# Substitutions in an antibody Fv against a bacterial VOC family protein

The target was a bacterial VOC family protein: MSFESKDTAAREGKGGGLQINPYLFFNGNCEAAFTYYAEILGGTIVAMLPHEGTPAAEQVPAEWLGKVLHAKLKIGDQFLMASDAPPGRFAPPQGFSVNINIESPQEAERIFEALAKDGKVTMPIGQTFWALRFGMLVDQFGTPWMINCQEAS

The starting Fv, with VH and VL each numbered sequentially, was: VH: QVHLEESGGGLVKPGGSLRLSCVASGFSFRHLVISWIRQAPGKGLEWLSYIFTILPSPSNADSMKGRFTISRDNARSSLYLQVHSLRVEDTAVYYCARHSYDLSSEVWYLEHWGQGTLVTVSS VL: QSALTQPPSASGTPGQRVTISCSGSSSNLGNAYVHWYQQLPGTAPKLLIYSNNKRASGVPDRFSGSRSGTSASLAISGLRSEDEADYYCAASKSDEVSAVFGTGTKVTVL

Backbone model:
Amino acid sequence: MSFESKDTAAREGKGGGLQINPYLFFNGNCEAAFTYYAEILGGTIVAMLPHEGTPAAEQVPAEWLGKVLHAKLKIGDQFLMASDAPPGRFAPPQGFSVNINIESPQEAERIFEALAKDGKVTMPIGQTFWALRFGMLVDQFGTPWMINCQEAS
Amino acid sequence: QVHLEESGGGLVKPGGSLRLSCVASGFSFRHLVISWIRQAPGKGLEWLSYIFTILPSPSNADSMKGRFTISRDNARSSLYLQVHSLRVEDTAVYYCARHSYDLSSEVWYLEHWGQGTLVTVSS
Amino acid sequence: QSALTQPPSASGTPGQRVTISCSGSSSNLGNAYVHWYQQLPGTAPKLLIYSNNKRASGVPDRFSGSRSGTSASLAISGLRSEDEADYYCAASKSDEVSAVFGTGTKVTVL
Repeated sequence: MSFESKDTAAREGKGGGLQINPYLFFNGNCEAAFTYYAEILGGTIVAMLPHEGTPAAEQVPAEWLGKVLHAKLKIGDQFLMASDAPPGRFAPPQGFSVNINIESPQEAERIFEALAKDGKVTMPIGQTFWALRFGMLVDQFGTPWMINCQEAS
Repeated sequence: QVHLEESGGGLVKPGGSLRLSCVASGFSFRHLVISWIRQAPGKGLEWLSYIFTILPSPSNADSMKGRFTISRDNARSSLYLQVHSLRVEDTAVYYCARHSYDLSSEVWYLEHWGQGTLVTVSS
Repeated sequence: QSALTQPPSASGTPGQRVTISCSGSSSNLGNAYVHWYQQLPGTAPKLLIYSNNKRASGVPDRFSGSRSGTSASLAISGLRSEDEADYYCAASKSDEVSAVFGTGTKVTVL
């Protein structure tokens, strides 16, 4: 006799394995942020769900119904995920950066400049002892980024 | 309640074109994922294409054999399926249907369907 | 994309249990979730079951779904005359919007 739980049956059809994906929180501008990231990084939005029409709608004010409950952005085989934090629960991200590794110095500079637009450069992009290009920024949506081009010439 | 209504079907000769419309109401249009599905008389269901209504850039889903083009008009809460170079085998009821997303499985599924619009291709 | 295979027909008498199978391959049903639709004559399909075994809102609990390997099954217990319809499975993978439909099963209530 083999055991099989209801959760096992409900999850059949997923790939296996552990995944680690950044989950970002925004203060109402998640849709704009992820739309911009998809354009800059060449990604595909695979989910963009509002609070409206979900059980979470009962826990937010009316003006938040159109804000993002869950968004998922696919870049190659990797994902970023995000939501608009409910009012009063948002805190600016601290103590980490989303790191982008890129092989092309030209793409590294392009992406850095695009993400830095209307944001704050915390380390200008340039050559370091470990990277052909490296830079750090906080973008216009508050997301901290590192751009790292490791192919030394 | 989400309501979807298809229109624009009718009788057309082989080689002709039609534009099918899907009008959404009862929910915000900008957050929909909608597919076109067809069903030939006495046959099963065939998925054709989809669109995310929220994305501002070109939102065309894959075309079947390059003869089908999907588009949207967010101001009118409408989606369109342009069908070119029609053949007799394109005779079918064409449905639009809204996807819902299951957060636990991370899967899209068709939840709300329109009533369909009949396209008949006959010489 | 190859359709999922369903028996063309199934039948039962009122009160009986009817099951409908849905079979695929590792490429179209492996790592996919199965959904079930009811289509009454002359009407659009209606969702019954999504994500293998979850019942859509307003669907009676006599409808149930199950999944194993490259197969899925819809069960209708306590069969009623209004259950006479065509039934379709569909498969979709996580993070993909597209779906593959089954060949359909006509259920007849005797």

All structures and outcomes here came from computational prediction, and none was measured in an assay.

Variant 1 combined VH Y101I with VL A32L/S51W/D95V. In the starting design, our first reference, VH Y101 lay against target A47 and L49, while VL D95 formed a salt bridge with target K72 and touched F79. VL A32 and S51 only grazed the target. The set was predicted to be strongly deleterious. No reliable binding arrangement emerged, possibly because an aromatic contact and a charge pair were removed together.

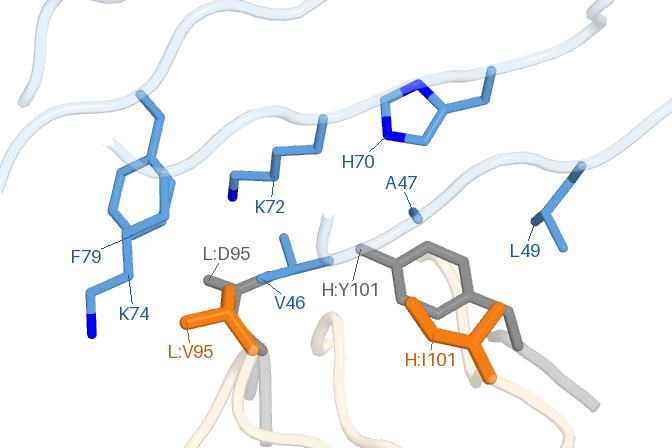
VL D95V and VH Y101I are shown near target A47, L49, K72 and F79, with old side chains gray, new ones orange and target residues blue. Only one of the repeated predictions is pictured each time, with dashes for its possible hydrogen bonds; the text counts only contacts that most of the models share.

Variant 2 carried VH L103V/E106W/W108Y and VL Y33R. In CDR-H3, L103 touched target L49 and H70, E106 paired with target K72, and W108 hydrogen-bonded to the target V46 backbone while covering A47 and L49. VL Y33 lay along target E12 to K14. Here the prediction was strongly deleterious. The Fv could not be placed with confidence, perhaps because its fit against the target's strands was disturbed, though no single substitution could be blamed.

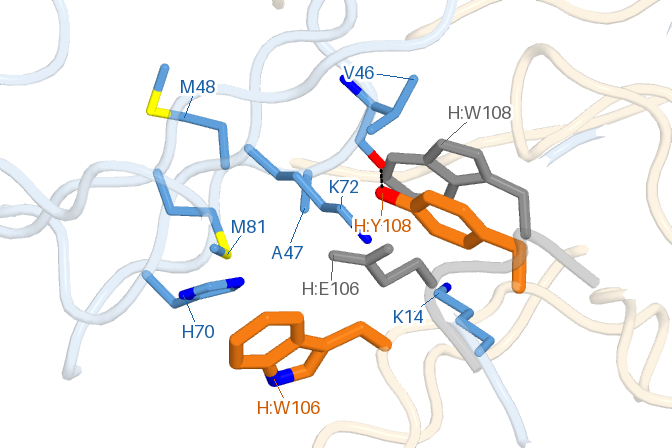
VH E106W/W108Y is shown beside target V46, A47 and K72.

Variant 3 introduced VL N31L/A32N in CDR-L1, where the old residues lightly brushed the stretch from target G13 to G15. This pair was predicted to be deleterious. The new side chains also made only glancing contact, while VL D95 lost its hold on target K72 and F79, suggesting an indirect cost.

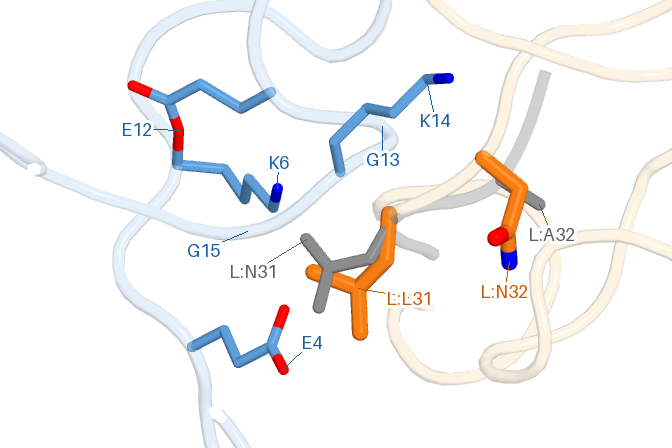
VL N31L/A32N appears near target E4, E12, G13 and K14.

Variant 4 paired VH H31L with VL S98R. VH H31, in CDR-H1, rested on target P50 and G66, and VL S98 had no lasting contact. The change was predicted to be beneficial, and this variant became the reference. VH L31 settled against target M48 and P50, and VH F52 gained contacts with target I45, A47 and M48. Leucine plausibly suited this nonpolar patch better than histidine, although a contribution from VL R98, which had no steady partner, could not be excluded.

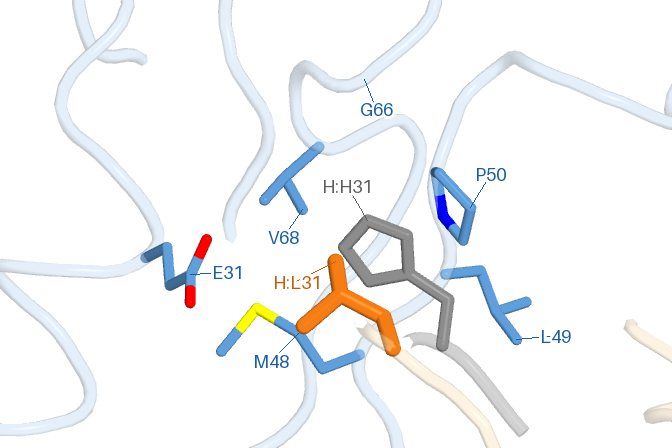
VH H31L is shown with target M48, P50 and G66.

Variant 5 was VH L31D/L55Y, replacing one leucine that sat on target M48 and P50 and another, in CDR-H2, that skimmed target I45. A strongly deleterious effect was predicted. There was no dependable complex to inspect, but burying a charged aspartate against methionine and proline would probably be costly.

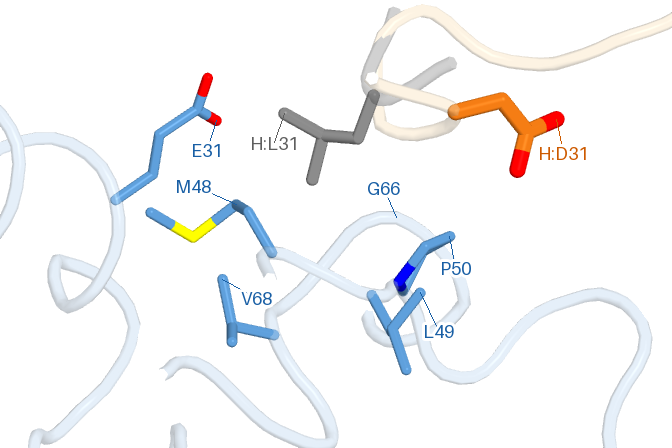
VH L31D is drawn beside target E31, M48 and P50.

Variant 6, VH L31D/Y101G, changed the leucine on target M48 and P50 along with the tyrosine on target A47 and L49. It too was predicted to be strongly deleterious. Again no convincing placement was found. Both substitutions removed nonpolar surface, and glycine may also have loosened CDR-H3.

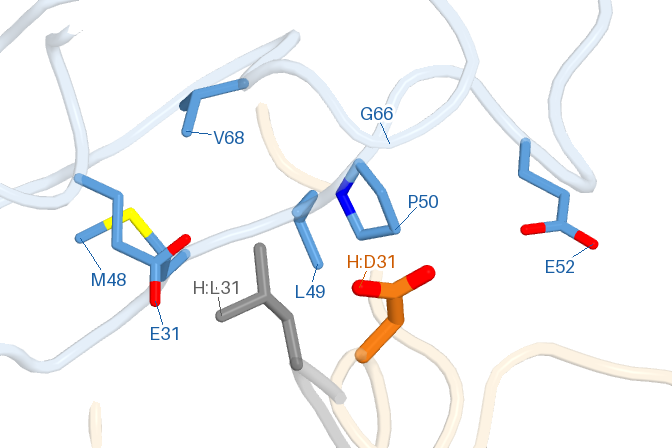
VH L31D is shown near target M48 and P50, with the variant laid onto the earlier design's pose.

Variant 7 placed VH L103Q/S104R in CDR-H3. VH L103 leaned on target L49 and H70, whereas its neighbor had no regular partner. The result was a strongly deleterious prediction. The binding arrangement was left uncertain. Polar glutamine may have been a poor replacement for leucine, or the large arginine may have been hard to accommodate.

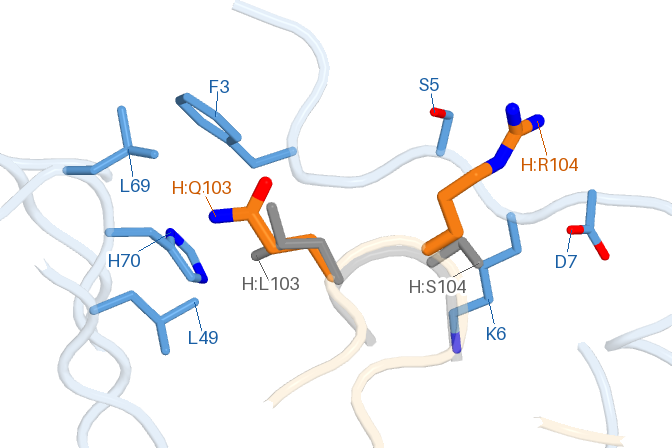
VH L103Q/S104R appears with target F3, D7, L49 and H70.

Variant 8 made the substitutions VL Y33R/D95L. The tyrosine hydrogen-bonded to the target E12 backbone and touched K14, while the aspartate paired with target K72 and contacted V46 and F79. Together they were predicted to be deleterious. The Fv shifted, VL R33 found no stable contact, and VL L95 kept the nonpolar contacts without the salt bridge. Packing alone apparently did not compensate for the lost polar interactions.

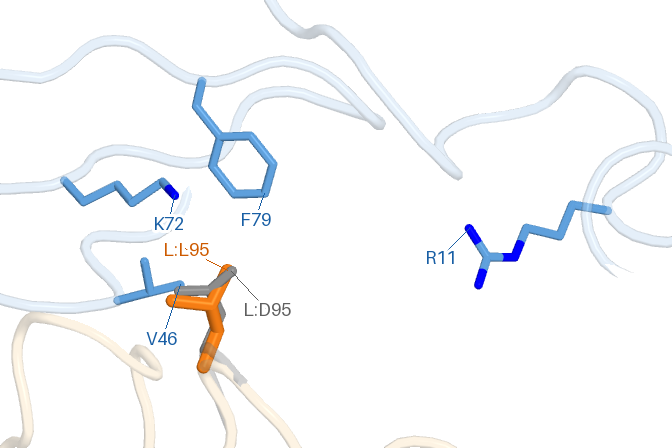
VL D95L is shown among target V46, K72 and F79.

Variant 9 joined VH F27I to VL S51I. VH F27 only just reached target E52, and VL S51, in CDR-L2, had no persistent contact. The combination was predicted to be strongly deleterious. Neither isoleucine engaged the target, and the Fv moved, separating VH L31 from target M48 and putting VH L55 on target I45 in place of VH I54. The contacts at the substituted positions did not explain so large an effect.

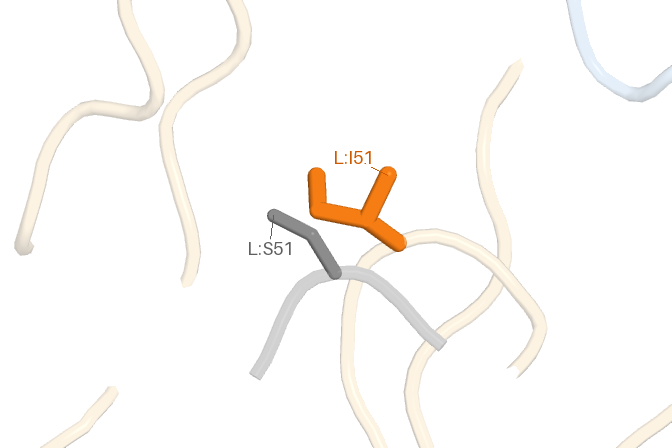
VL S51I is shown with no target residue close enough to draw.

Variant 10 combined VH F27H/I54V with VL K93E/S94E. VH F27 grazed target E52, VH I54 touched target E31 and I45, and neither VL residue had a steady partner. Predicted to be beneficial, all four substitutions passed into the reference. In a shifted pose, VH H27 hydrogen-bonded to the target E52 backbone, VH S28 also bonded to E52, and VL E94 formed a salt bridge with target K72. The smaller VH V54 kept only target E31, and VL D95 left target F79. The new polar interactions probably outweighed that lost packing, though no substitution was tested alone.

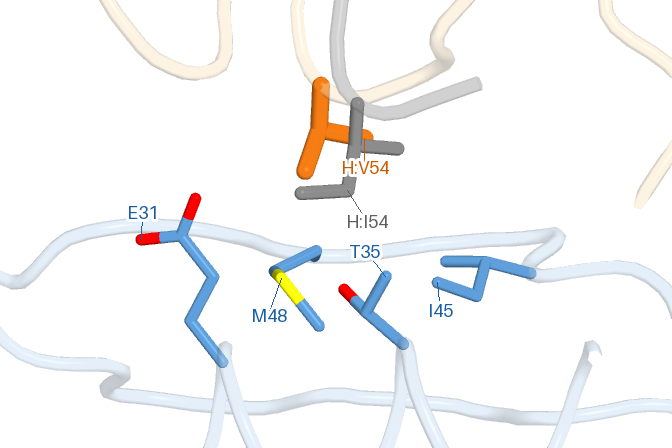
VH I54V is drawn next to target E31, T35 and I45.

Variant 11 carried VH H27F and VL N31S. The histidine bonded to the backbone of target E52, while the asparagine had no consistent contact. A deleterious effect was predicted. The restored phenylalanine lay against target E52 and G53 but could not form that hydrogen bond, and VL S31 remained unengaged. This supported a role for the histidine's bond without isolating it.

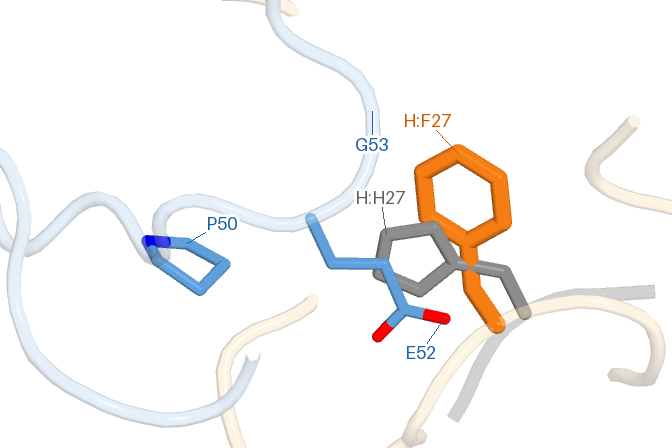
VH H27F is shown by target P50, E52 and G53.

Variant 12 brought together VH L103I, at the contact with target L49 and H70, and VL S26L, which had no stable contact. The pair was predicted to be neutral, so the reference stood. VH I103 kept both partners and VL L26 gained none. An aliphatic side chain of the same size seemed to serve equally well at VH 103.

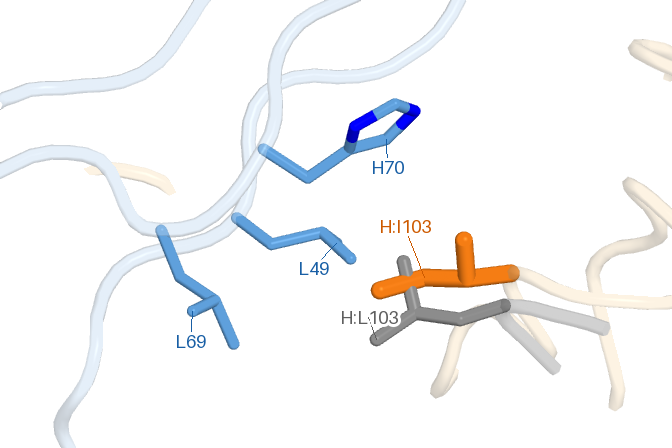
VH L103I appears against target L49, L69 and H70.

Variant 13 was VH R30K/F52T. The arginine formed a salt bridge with target E31, and the phenylalanine, in CDR-H2, covered target I45, A47 and M48. This variant was predicted to be beneficial and replaced the reference. VH K30 preserved the salt bridge, while VH T52 made no steady contact. However, VH V54 now reached target I45, and VH L55 met the target helix at T35 and E39. Removing the bulky ring may have let the loop settle more favorably, though the lysine could also have contributed.

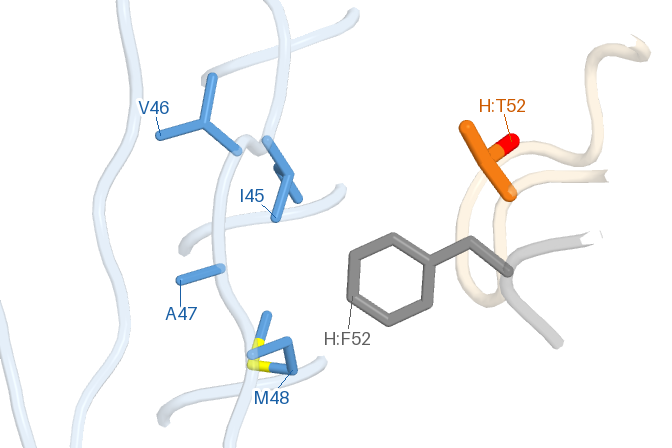
VH F52T is shown opposite target I45, A47 and M48.

Variant 14, VH L55Y/Y101L, altered the leucine on target T35 and E39 and the tyrosine on target A47 and L49. The prediction came out strongly deleterious. VH Y55 moved onto target I45, A47 and M48, bonding to the M48 backbone, and VH L101 retained only target A47. With the Fv repositioned, the side chains of VH H27 and W108 lost their hydrogen bonds to the target backbone. The new contacts seemingly came at the expense of more useful ones.

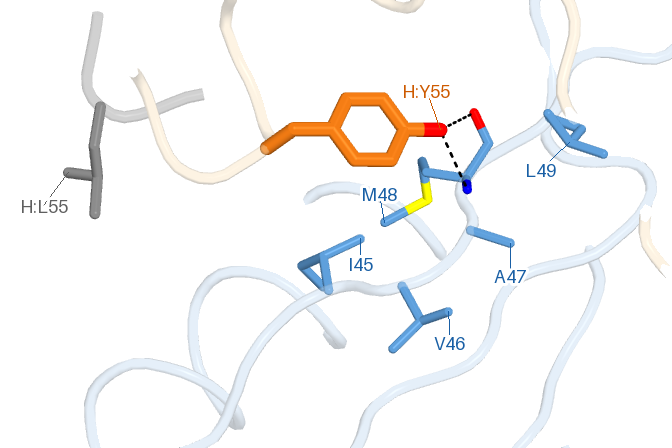
VH L55Y is shown near target I45, A47 and M48, with the old binder laid onto the new pose.

Variant 15 combined VH L103F with VL Y33E/E94T/D95Y. VH L103 touched target H70, VL Y33 engaged target D7 and A10, and both acidic CDR-L3 residues paired with target K72. These substitutions were predicted to be deleterious. In an altered pose, VH F103 contacted target L49 and H70, VL E33 paired with target R11, and VL T94 disengaged. VL Y95 lay on target V46 and F79 and hydrogen-bonded to K72. Losing the CDR-L3 salt bridges was a plausible cause.

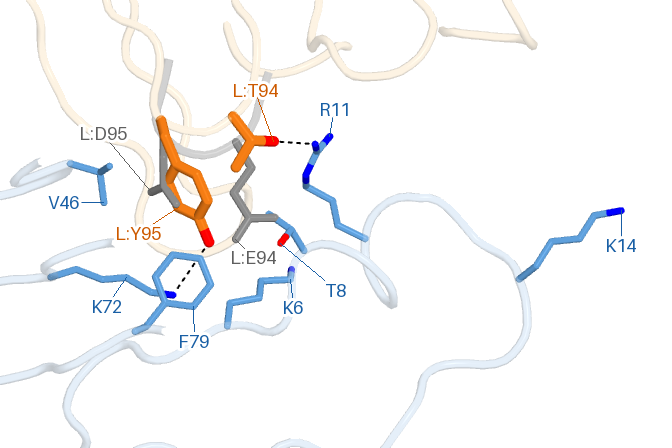
VL E94T/D95Y is drawn with target K14, V46, K72 and F79.

The best design overall was variant 13, carrying VH F27H/R30K/H31L/F52T/I54V and VL K93E/S94E/S98R. It was predicted to be far better than the start, with a confidently modelled interface. Its sequence was: VH: QVHLEESGGGLVKPGGSLRLSCVASGHSFKLLVISWIRQAPGKGLEWLSYITTVLPSPSNADSMKGRFTISRDNARSSLYLQVHSLRVEDTAVYYCARHSYDLSSEVWYLEHWGQGTLVTVSS VL: QSALTQPPSASGTPGQRVTISCSGSSSNLGNAYVHWYQQLPGTAPKLLIYSNNKRASGVPDRFSGSRSGTSASLAISGLRSEDEADYYCAASEEDEVRAVFGTGTKVTVL

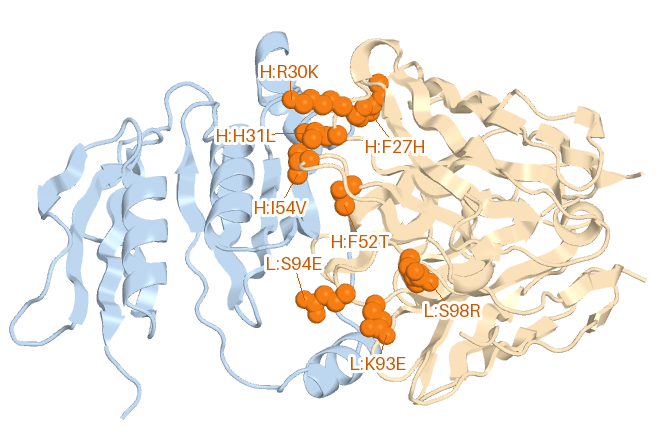
The whole final complex is shown with the target pale blue, the binder pale orange and side chains that differ from the start as orange spheres.

Taken together, the predictions favored nonpolar coverage of target I45 to P50. This came from leucine at VH 31, valine at VH 54, tyrosine at VH 101 and tryptophan at VH 108, which also bonded to the target V46 backbone. Leucine or isoleucine suited VH 103 beside target H70, and a small residue at VH 52 accompanied the packing of VH L55 on the target helix.

Around that core, the predictions favored acidic residues at VH 106, VL 94 and VL 95 for target K72, a basic residue at VH 30 for target E31, hydrogen bonding from VH H27 and S28 to target E52, and tyrosine at VL 33 beside target D7 and A10. They disfavored variants with aspartate at VH 31, tyrosine at VH 55, glutamine at VH 103 or a bulky residue at VL 51, as well as those giving up VH Y101, VL Y33 or VL D95. Because every variant held several substitutions, these preferences for individual positions remained inferences.